# Substitutions in a minibinder against phosphoglycolate phosphatase

The surface that this binder covered on phosphoglycolate phosphatase from Lentisphaerota consisted of two helical stretches and nearby loops. Small and nonpolar residues lay there among charged ones, including several lysines.

Target sequence: MVKLIVFDLDGTLIDSRLDLAGAVNHMRGTMGLEPLTADRVISFVGNGVPNLVRRAIADAEVDFDEALRRMKKYYSCHLMDSTSLYPGVKAGLKELGAQGIKLAVVTNKPTGAATVILEKLGVAGFLADIIGGDSDYPLKPEPDALNALRAKYRLPAESCWMFGDHYTDLEAGRRAGFRRALAKYGFGEARGEKPDFEVDSFSEFVMAIKGF

Starting minibinder, 66 residues: DPLVSLIKSFISYLKRKAKKAKKAGDKEKFARYTYFYDYLVELVKAGGDDMDDKFADFMAENIDKL

Here is the predicted structure of the unmutated complex.
Amino acid sequence: MVKLIVFDLDGTLIDSRLDLAGAVNHMRGTMGLEPLTADRVISFVGNGVPNLVRRAIADAEVDFDEALRRMKKYYSCHLMDSTSLYPGVKAGLKELGAQGIKLAVVTNKPTGAATVILEKLGVAGFLADIIGGDSDYPLKPEPDALNALRAKYRLPAESCWMFGDHYTDLEAGRRAGFRRALAKYGFGEARGEKPDFEVDSFSEFVMAIKGF
Amino acid sequence: DPLVSLIKSFISYLKRKAKKAKKAGDKEKFARYTYFYDYLVELVKAGGDDMDDKFADFMAENIDKL
């Protein structure tokens, strides 16, 4: 029944909160701004790096292009200082792949960064596709990348799932006609989107998906 | 060294991208990924106290083209 699962990255497969907050606060510090709490920074995540930076400096009169450059420069060297897989992700991806399910990542993070992170965490080999925010497709919540993957594998939308922690994931899934699951263990927000189910761990997702 | 390990991971990634571009006949992407790969290889070989700054500048300019 399930033939394709598309995952978000940040807040779904990887816990990147400390590295994202660290990069924002490094940028702010170099520009003479007080640090934001980690929770505040994380509330800005999910709509791509330019939007993260724009929101992170909204309290100040600083140049956006310079802030973006400084954040990207720092983060590029600090992608994985604290970033790790959520518990159960590696084992779960292995199990799903062994069942013949196509596994893909669609993230608003750049493809190169996403790929290197997943390789260093030892899970890139389970993924048939990794599509980042620098692709020719519009960012989530636009459904274009999901539609392209469904078409690539010639699958009916009802056999395809979007699993993420953020409303952009759920909206993209809804607009693509995919089934949808919410990672409640992540750090995004659903904003009234209604997934087929929600889970408190990746292991719970793996168990729940088997019922479909 | 964590930075060297990270740079080597990008080198490996860029090698694969170049190979894929060559198979697809995409000469522009092949040239781009080969240039990026060569730059990072030389950066690691040279080493030095400014390797992190040079890598950071490279990534800030090019991360969306990788």
């Amino acid at each position: 029944m399930v033939k394709l699962i598309v995952f978000d990255l940040d807040g779904t497969l990887i816990d990147s909160r400390l590295d994202l907050a660290g990069a924002v606060n490094h940028m702010r510090g170099t520009m003479g701004l007080e640090p934001l709490t980690a929770d505040r920074v994380i509330s800005f995540v999910g709509n791509g790096v330019p939007n993260l930076v724009r929101r992170a400096i909204a309290d100040a009169e600083v140049d956006f292009d310079e802030a973006l450059r400084r954040m990207k420069k720092y983060y590029s060297c600090h992608l994985m200082d604290s970033t790790s897989l959520y518990p159960g992700v590696k084992a779960g991806l292995k199990e799903l792949g062994a069942q013949g399910i196509k596994l893909a990542v669609v993230t608003n993070k750049p493809t190169g960064a996403a790929t290197v992170i997943l390789e260093k965490l030892g899970v890139a080999g389970f993924l048939a596709d990794i599509i980042g925010g620098d692709s020719d497709y519009p960012l989530k919540p636009e459904p274009d990348a999901l539609n392209a993957l469904r078409a690539k594998y010639r699958l009916p939308a009802e056999s395809c799932w979007m699993f993420g922690d953020h409303y952009t994931d759920l909206e993209a899934g809804r607009r693509a006609g995919f089934r949808r699951a919410l990672a409640k263990y992540g750090f995004g927000e659903a904003r009234g989107e209604k997934p087929d189910f929600e889970v408190d761990s990746f292991s719970e997702f793996v168990m729940a998906i088997k019922g479909f | 060294d964590p930075l060297v390990s990270l740079i080597k991971s990008f080198i490996s990634y860029l090698k694969r991208k170049a190979k894929k571009a060559k198979k697809a006949g995409d000469k522009e992407k092949f040239a781009r990924y080969t240039y990026f790969y060569d730059y990072l290889v030389e950066l690691v070989k040279a080493g030095g106290d400014d390797m992190d700054d040079k890598f950071a500048d490279f990534m800030a300019e090019n991360i969306d083209k990788l």

The binder met this surface with its first and third helices and the loop at its end. Each mutant was compared with its parent, the best design up to that point. All structures and binding outcomes were computed, and none was measured.

## Leu66 to Phe

Swapping in Phe for Leu66 left predicted binding about the same. At the binder's tip, leucine had grazed target Gly112 and Asp134, whereas phenylalanine rested against Gly112. The binder also took a different pose, so the closer contact could not be judged on its own. Leu66 stayed.

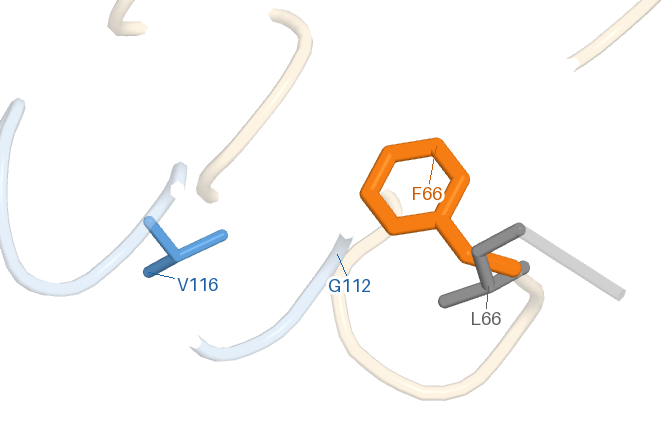
Leu66 to Phe, with the old side chain in gray, the new one in orange, and target Gly112 and Val116 in blue. In every panel, a dashed line is a polar contact in that particular model; some don't hold up in repeat predictions, and the text doesn't count them.

## Ser9 to Ala

Ser9 to Ala was predicted to enhance binding. In the first helix, serine had lain against target Lys120, and alanine kept that contact while adding Val116. A methyl group probably suited valine and the hydrocarbon stem of lysine better than a hydroxyl, which is costly to remove from water. This mutant became the parent.

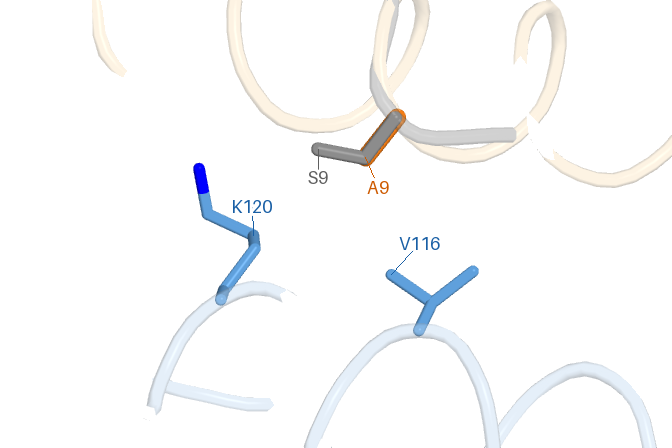
Ser9 to Ala beside target Val116 and Lys120.

## Phe10 to Asn

Upon substitution of Phe10 to Asn, the complex was predicted to form far less readily. The ring had reached from the first helix to target Leu79, Gly112, Ala113 and Val116, but the mutant could not be placed reliably. A short polar amide was probably a poor cover for this nonpolar patch. The parent was kept.

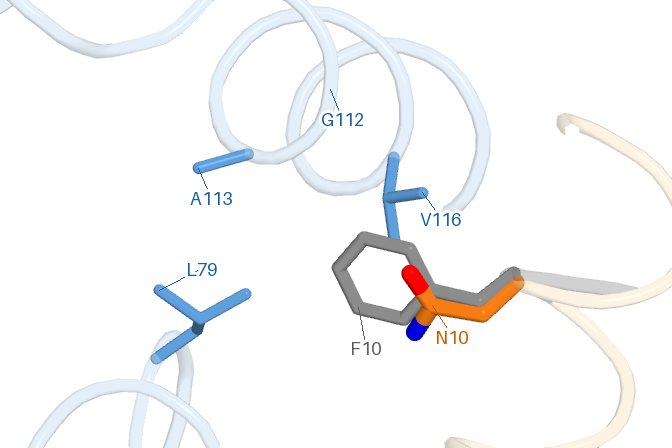
Phe10 to Asn, laid onto the parent's pose, with target Leu79, Gly112, Ala113 and Val116.

## Phe10 to Met

For Phe10 to Met, the predicted outcome was a large loss of affinity. Although methionine is nonpolar, it too gave no dependable pose. This suggested that the patch around target Gly112 needed a broad, rigid ring as well as hydrophobicity. Phe10 remained.

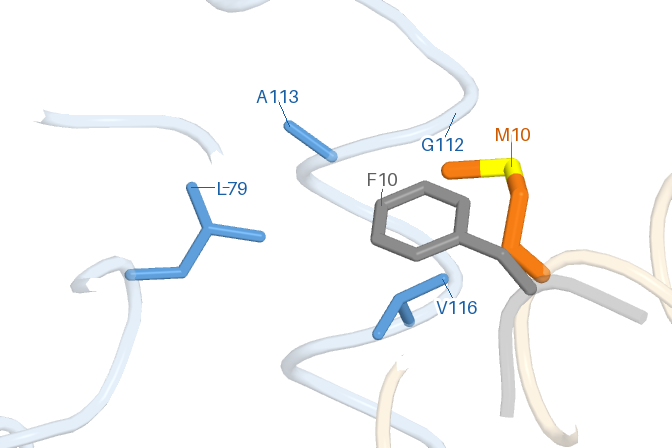
Phe10 to Met with target Leu79, Gly112, Ala113 and Val116.

## Pro2 to Arg

After Pro2 was changed to Arg, the modelled binder held on about as tightly as the parent. Proline, at the start of the first helix, had made no lasting target contact, while arginine formed a salt bridge with target Asp81. Water competes for exposed charges, which may explain why the pair added so little. The substitution was not kept.

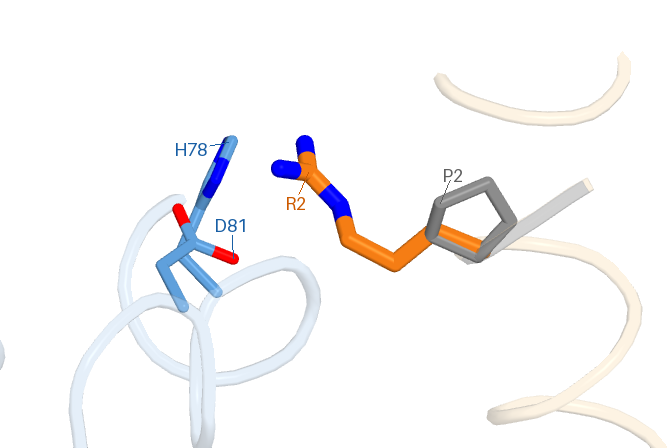
Pro2 to Arg near target His78 and Asp81.

## Ala9 to Gln

Putting Gln in place of Ala9 made a far weaker predicted binder. Alanine had fitted against target Val116 and Lys120, whereas glutamine left the binder's placement uncertain. The longer polar side chain probably lacked room there, and Ala9 was retained.

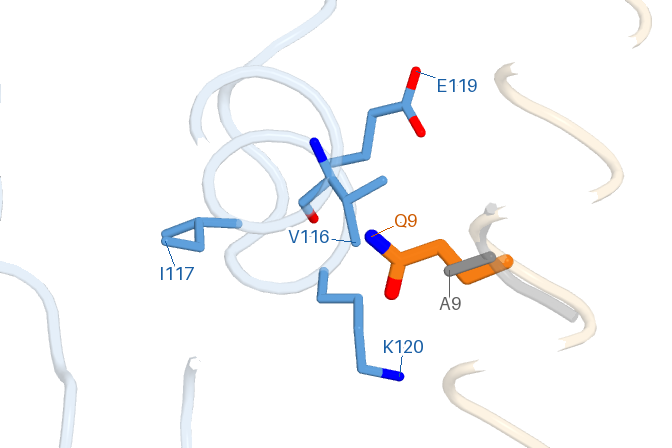
Ala9 to Gln, laid onto the parent's pose, with target Val116, Ile117, Glu119 and Lys120.

## Ala9 to Asp

The prediction for Ala9 to Asp was sharply reduced binding. Aspartate might have been expected to pair with target Lys120, yet no convincing arrangement emerged. Burying a charge against target Val116 plausibly cost more than such a pair could repay. The parent stood.

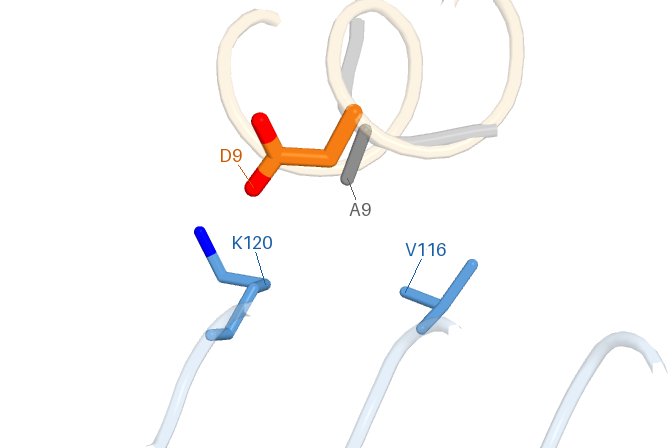
Ala9 to Asp, laid onto the parent's pose, with target Val116 and Lys120.

## Asp57 to Trp

With Asp57 changed to Trp, the computed complex formed much less readily. Aspartate in the third helix had made a salt bridge with target Lys73, and the mutant had no trustworthy pose. Lost charge, added bulk or both could have been responsible. Asp57 stayed.

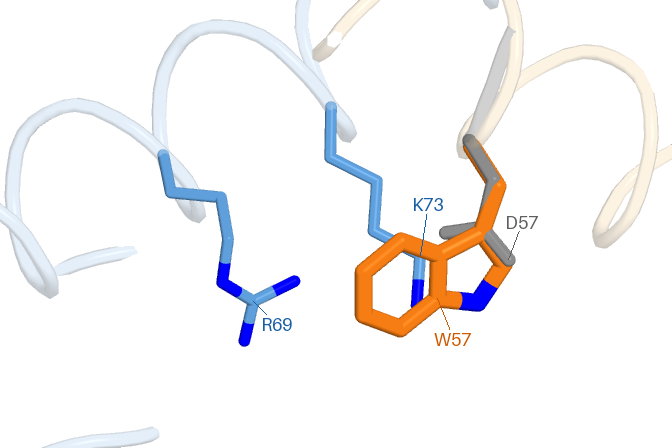
Asp57 to Trp near target Arg69 and Lys73.

## Asp64 to His

Asp64 to His brought a large predicted loss of affinity. In the binder's closing loop, aspartate had paired with target Lys72. The mutant could not be positioned with confidence, leaving it unclear whether the missing salt bridge or histidine itself was at fault. It was set aside.

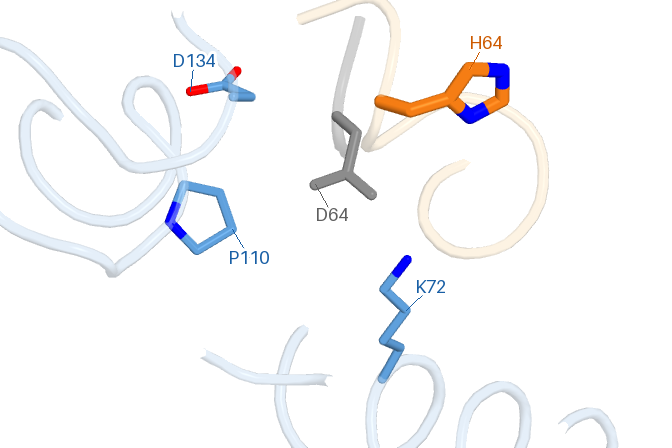
Asp64 to His, laid onto the parent's pose, with target Lys72, Pro110 and Asp134.

## Asp52 to Glu

After Asp52 to Glu, the binder was predicted to hold on far more tightly than the parent. Aspartate in the third helix had brushed target Cys77, and glutamate brushed both Cys77 and His78. Elsewhere, binder Ala60 settled against target Lys72. Carrying the same charge one carbon farther out may have helped seat the helix, though these modest changes did not explain so large a gain. This mutant became the parent.

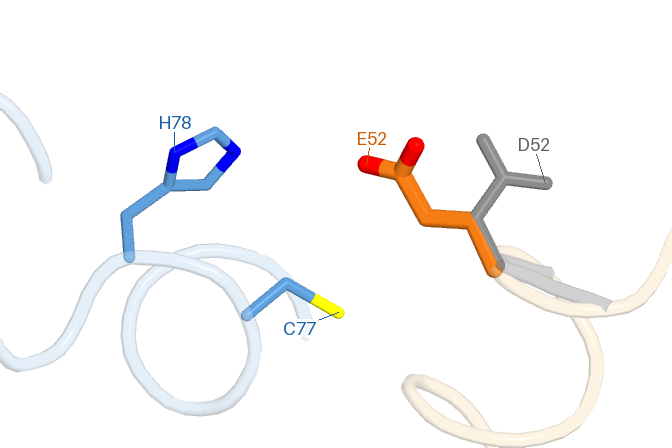
Asp52 to Glu beside target Cys77 and His78.

## Phe55 to Leu

Exchanging Phe55 for Leu left a much weaker binder in the prediction. The ring on the third helix had pressed against target Cys77, which leucine scarcely reached. A new contact between binder Tyr13 and target Val116 did not compensate. Leucine was apparently too small to fill the space, and Phe55 was kept.

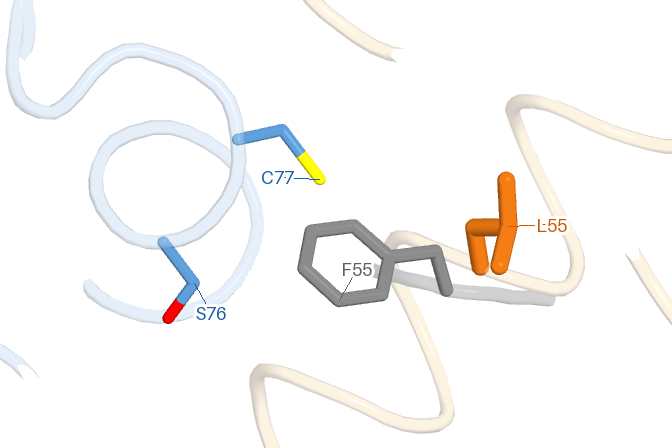
Phe55 to Leu beside target Ser76 and Cys77.

## Tyr13 to Phe

Tyr13 to Phe was predicted to reduce binding. Tyrosine in the first helix had covered target Gly112 and Thr115, and phenylalanine kept both while adding Thr111. The contacts thus did not explain the decline, although the missing hydroxyl may have suited these partly polar surroundings. Tyr13 remained.

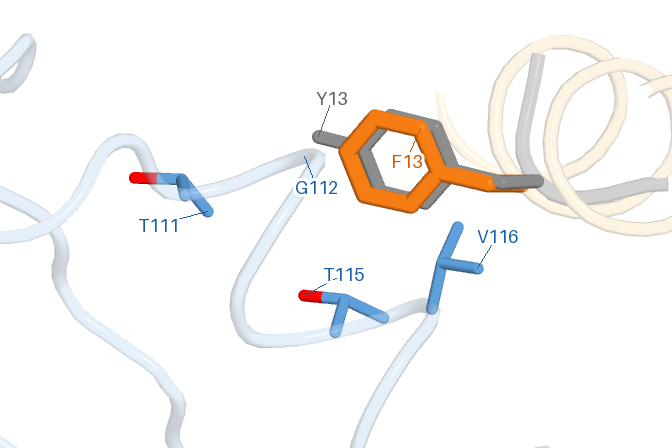
Tyr13 to Phe with target Thr111, Gly112, Thr115 and Val116.

## Asp64 to Phe

Upon substitution of Asp64 to Phe, the modelled complex formed about as readily as before. The salt bridge with target Lys72 gave way to packing against Lys72 and Pro110, and binder Ala60 gained a backbone hydrogen bond to that lysine. The charge therefore seemed replaceable when other contacts made up for it, which the more polar histidine perhaps could not manage. The parent kept Asp64.

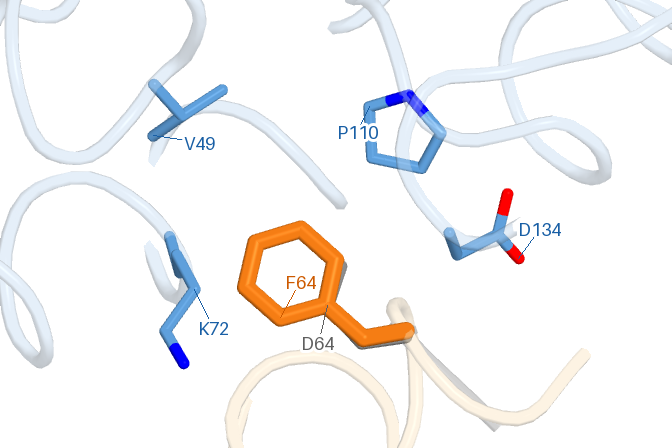
Asp64 to Phe with target Val49, Lys72, Pro110 and Asp134.

## Leu66 to Asn

For Leu66 to Asn, the computed result was a steep loss of affinity. The parent's leucine had only skimmed target Asp134, and asparagine found no steady partner. Elsewhere, binder Asp53 lost a salt bridge with target Lys73, while binder Ala60 and Ile63 came away from target Lys72 and Pro110, respectively. New contacts from binder Leu6 to target Leu79 and from binder Glu52 to target His78 did not offset this. Since phenylalanine had been tolerated, a nonpolar last residue probably helped organize this end of the binder. Leu66 was retained.

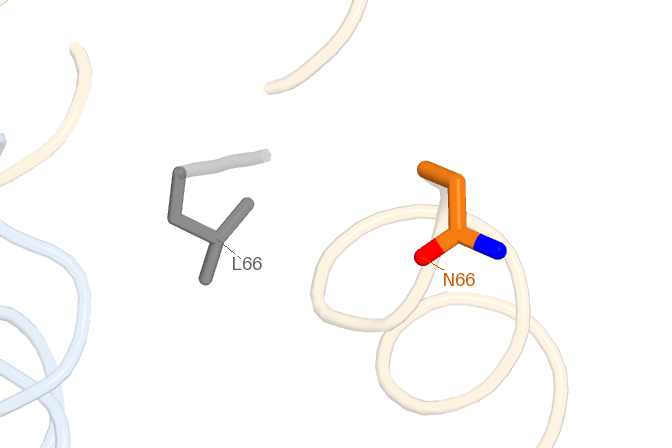
Leu66 to Asn, with the parent laid onto the mutant's pose and no target residue close enough to draw.

## Ala9 to Gly

After Ala9 to Gly, the binder was expected to hold on more loosely than the parent. Alanine's packing gave way to glancing contact with target Val116, Glu119 and Lys120. Binder Ser5 gained a backbone hydrogen bond to Lys120, but binder Ala60 left target Lys72. Removing the methyl probably opened a gap and may have loosened the helix. Ala9 stayed.

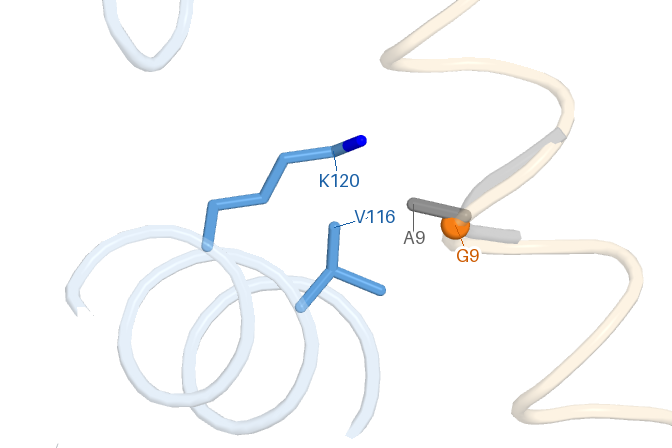
Ala9 to Gly beside target Val116 and Lys120.

## Ala56 to Gly

Swapping in Gly for Ala56 gave a stronger predicted binder. Alanine in the third helix had leaned on target Lys73, whereas glycine only lightly met Lys73 and Cys77. However, binder Leu6 and Asp57 gained packing against target Leu79 and Lys73, respectively, and binder Glu52 formed a hydrogen bond with target His78. Glycine usually destabilizes a helix, but here the missing methyl may have let other residues sit closer. The substitution was carried forward.

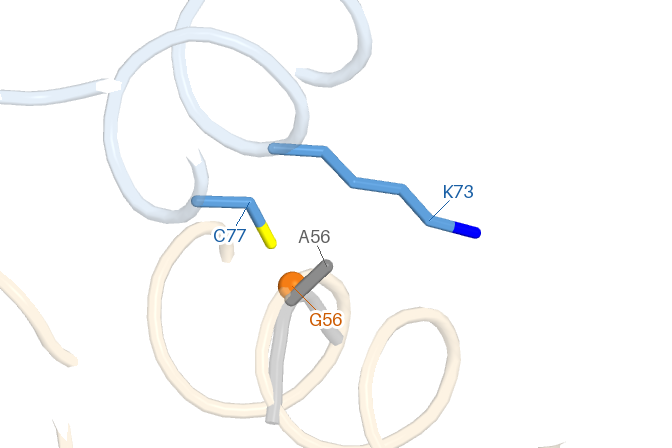
Ala56 to Gly beside target Lys73 and Cys77.

## The resulting design

The best design combined Ser9 to Ala, Asp52 to Glu and Ala56 to Gly. Its predicted binding was far better than that of the starting design, and its interface was modelled with confidence.

Final sequence: DPLVSLIKAFISYLKRKAKKAKKAGDKEKFARYTYFYDYLVELVKAGGDDMEDKFGDFMAENIDKL

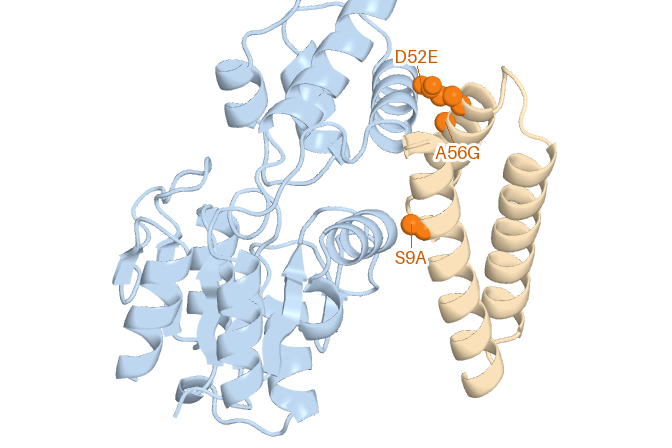
The whole final complex, with the target in pale blue, the binder in pale orange, and side chains that differ from the start as orange spheres.

## What this target wanted from a binder

On the binder's first helix, the predictions favored Phe10 over the nonpolar patch, Tyr13 with its hydroxyl, and Ala9 against target Val116 and Lys120. Binder Ser5 and Arg16 made polar contacts with target Lys120 and Glu119, but neither was varied.

On the third helix, they favored Phe55 against target Cys77, the longer Glu52 near target His78, and glycine at position 56. Binder Asp53, Asp57 and Asp64 complemented the basic stretch formed by target Arg69, Lys72 and Lys73, although phenylalanine served about as well at 64. Binder position 66 did best with a large nonpolar side chain.

In the binder, the predictions argued against glycine or polar side chains at 9, removing the rings at 10 and 55, tryptophan at 57, histidine at 64 and asparagine at 66.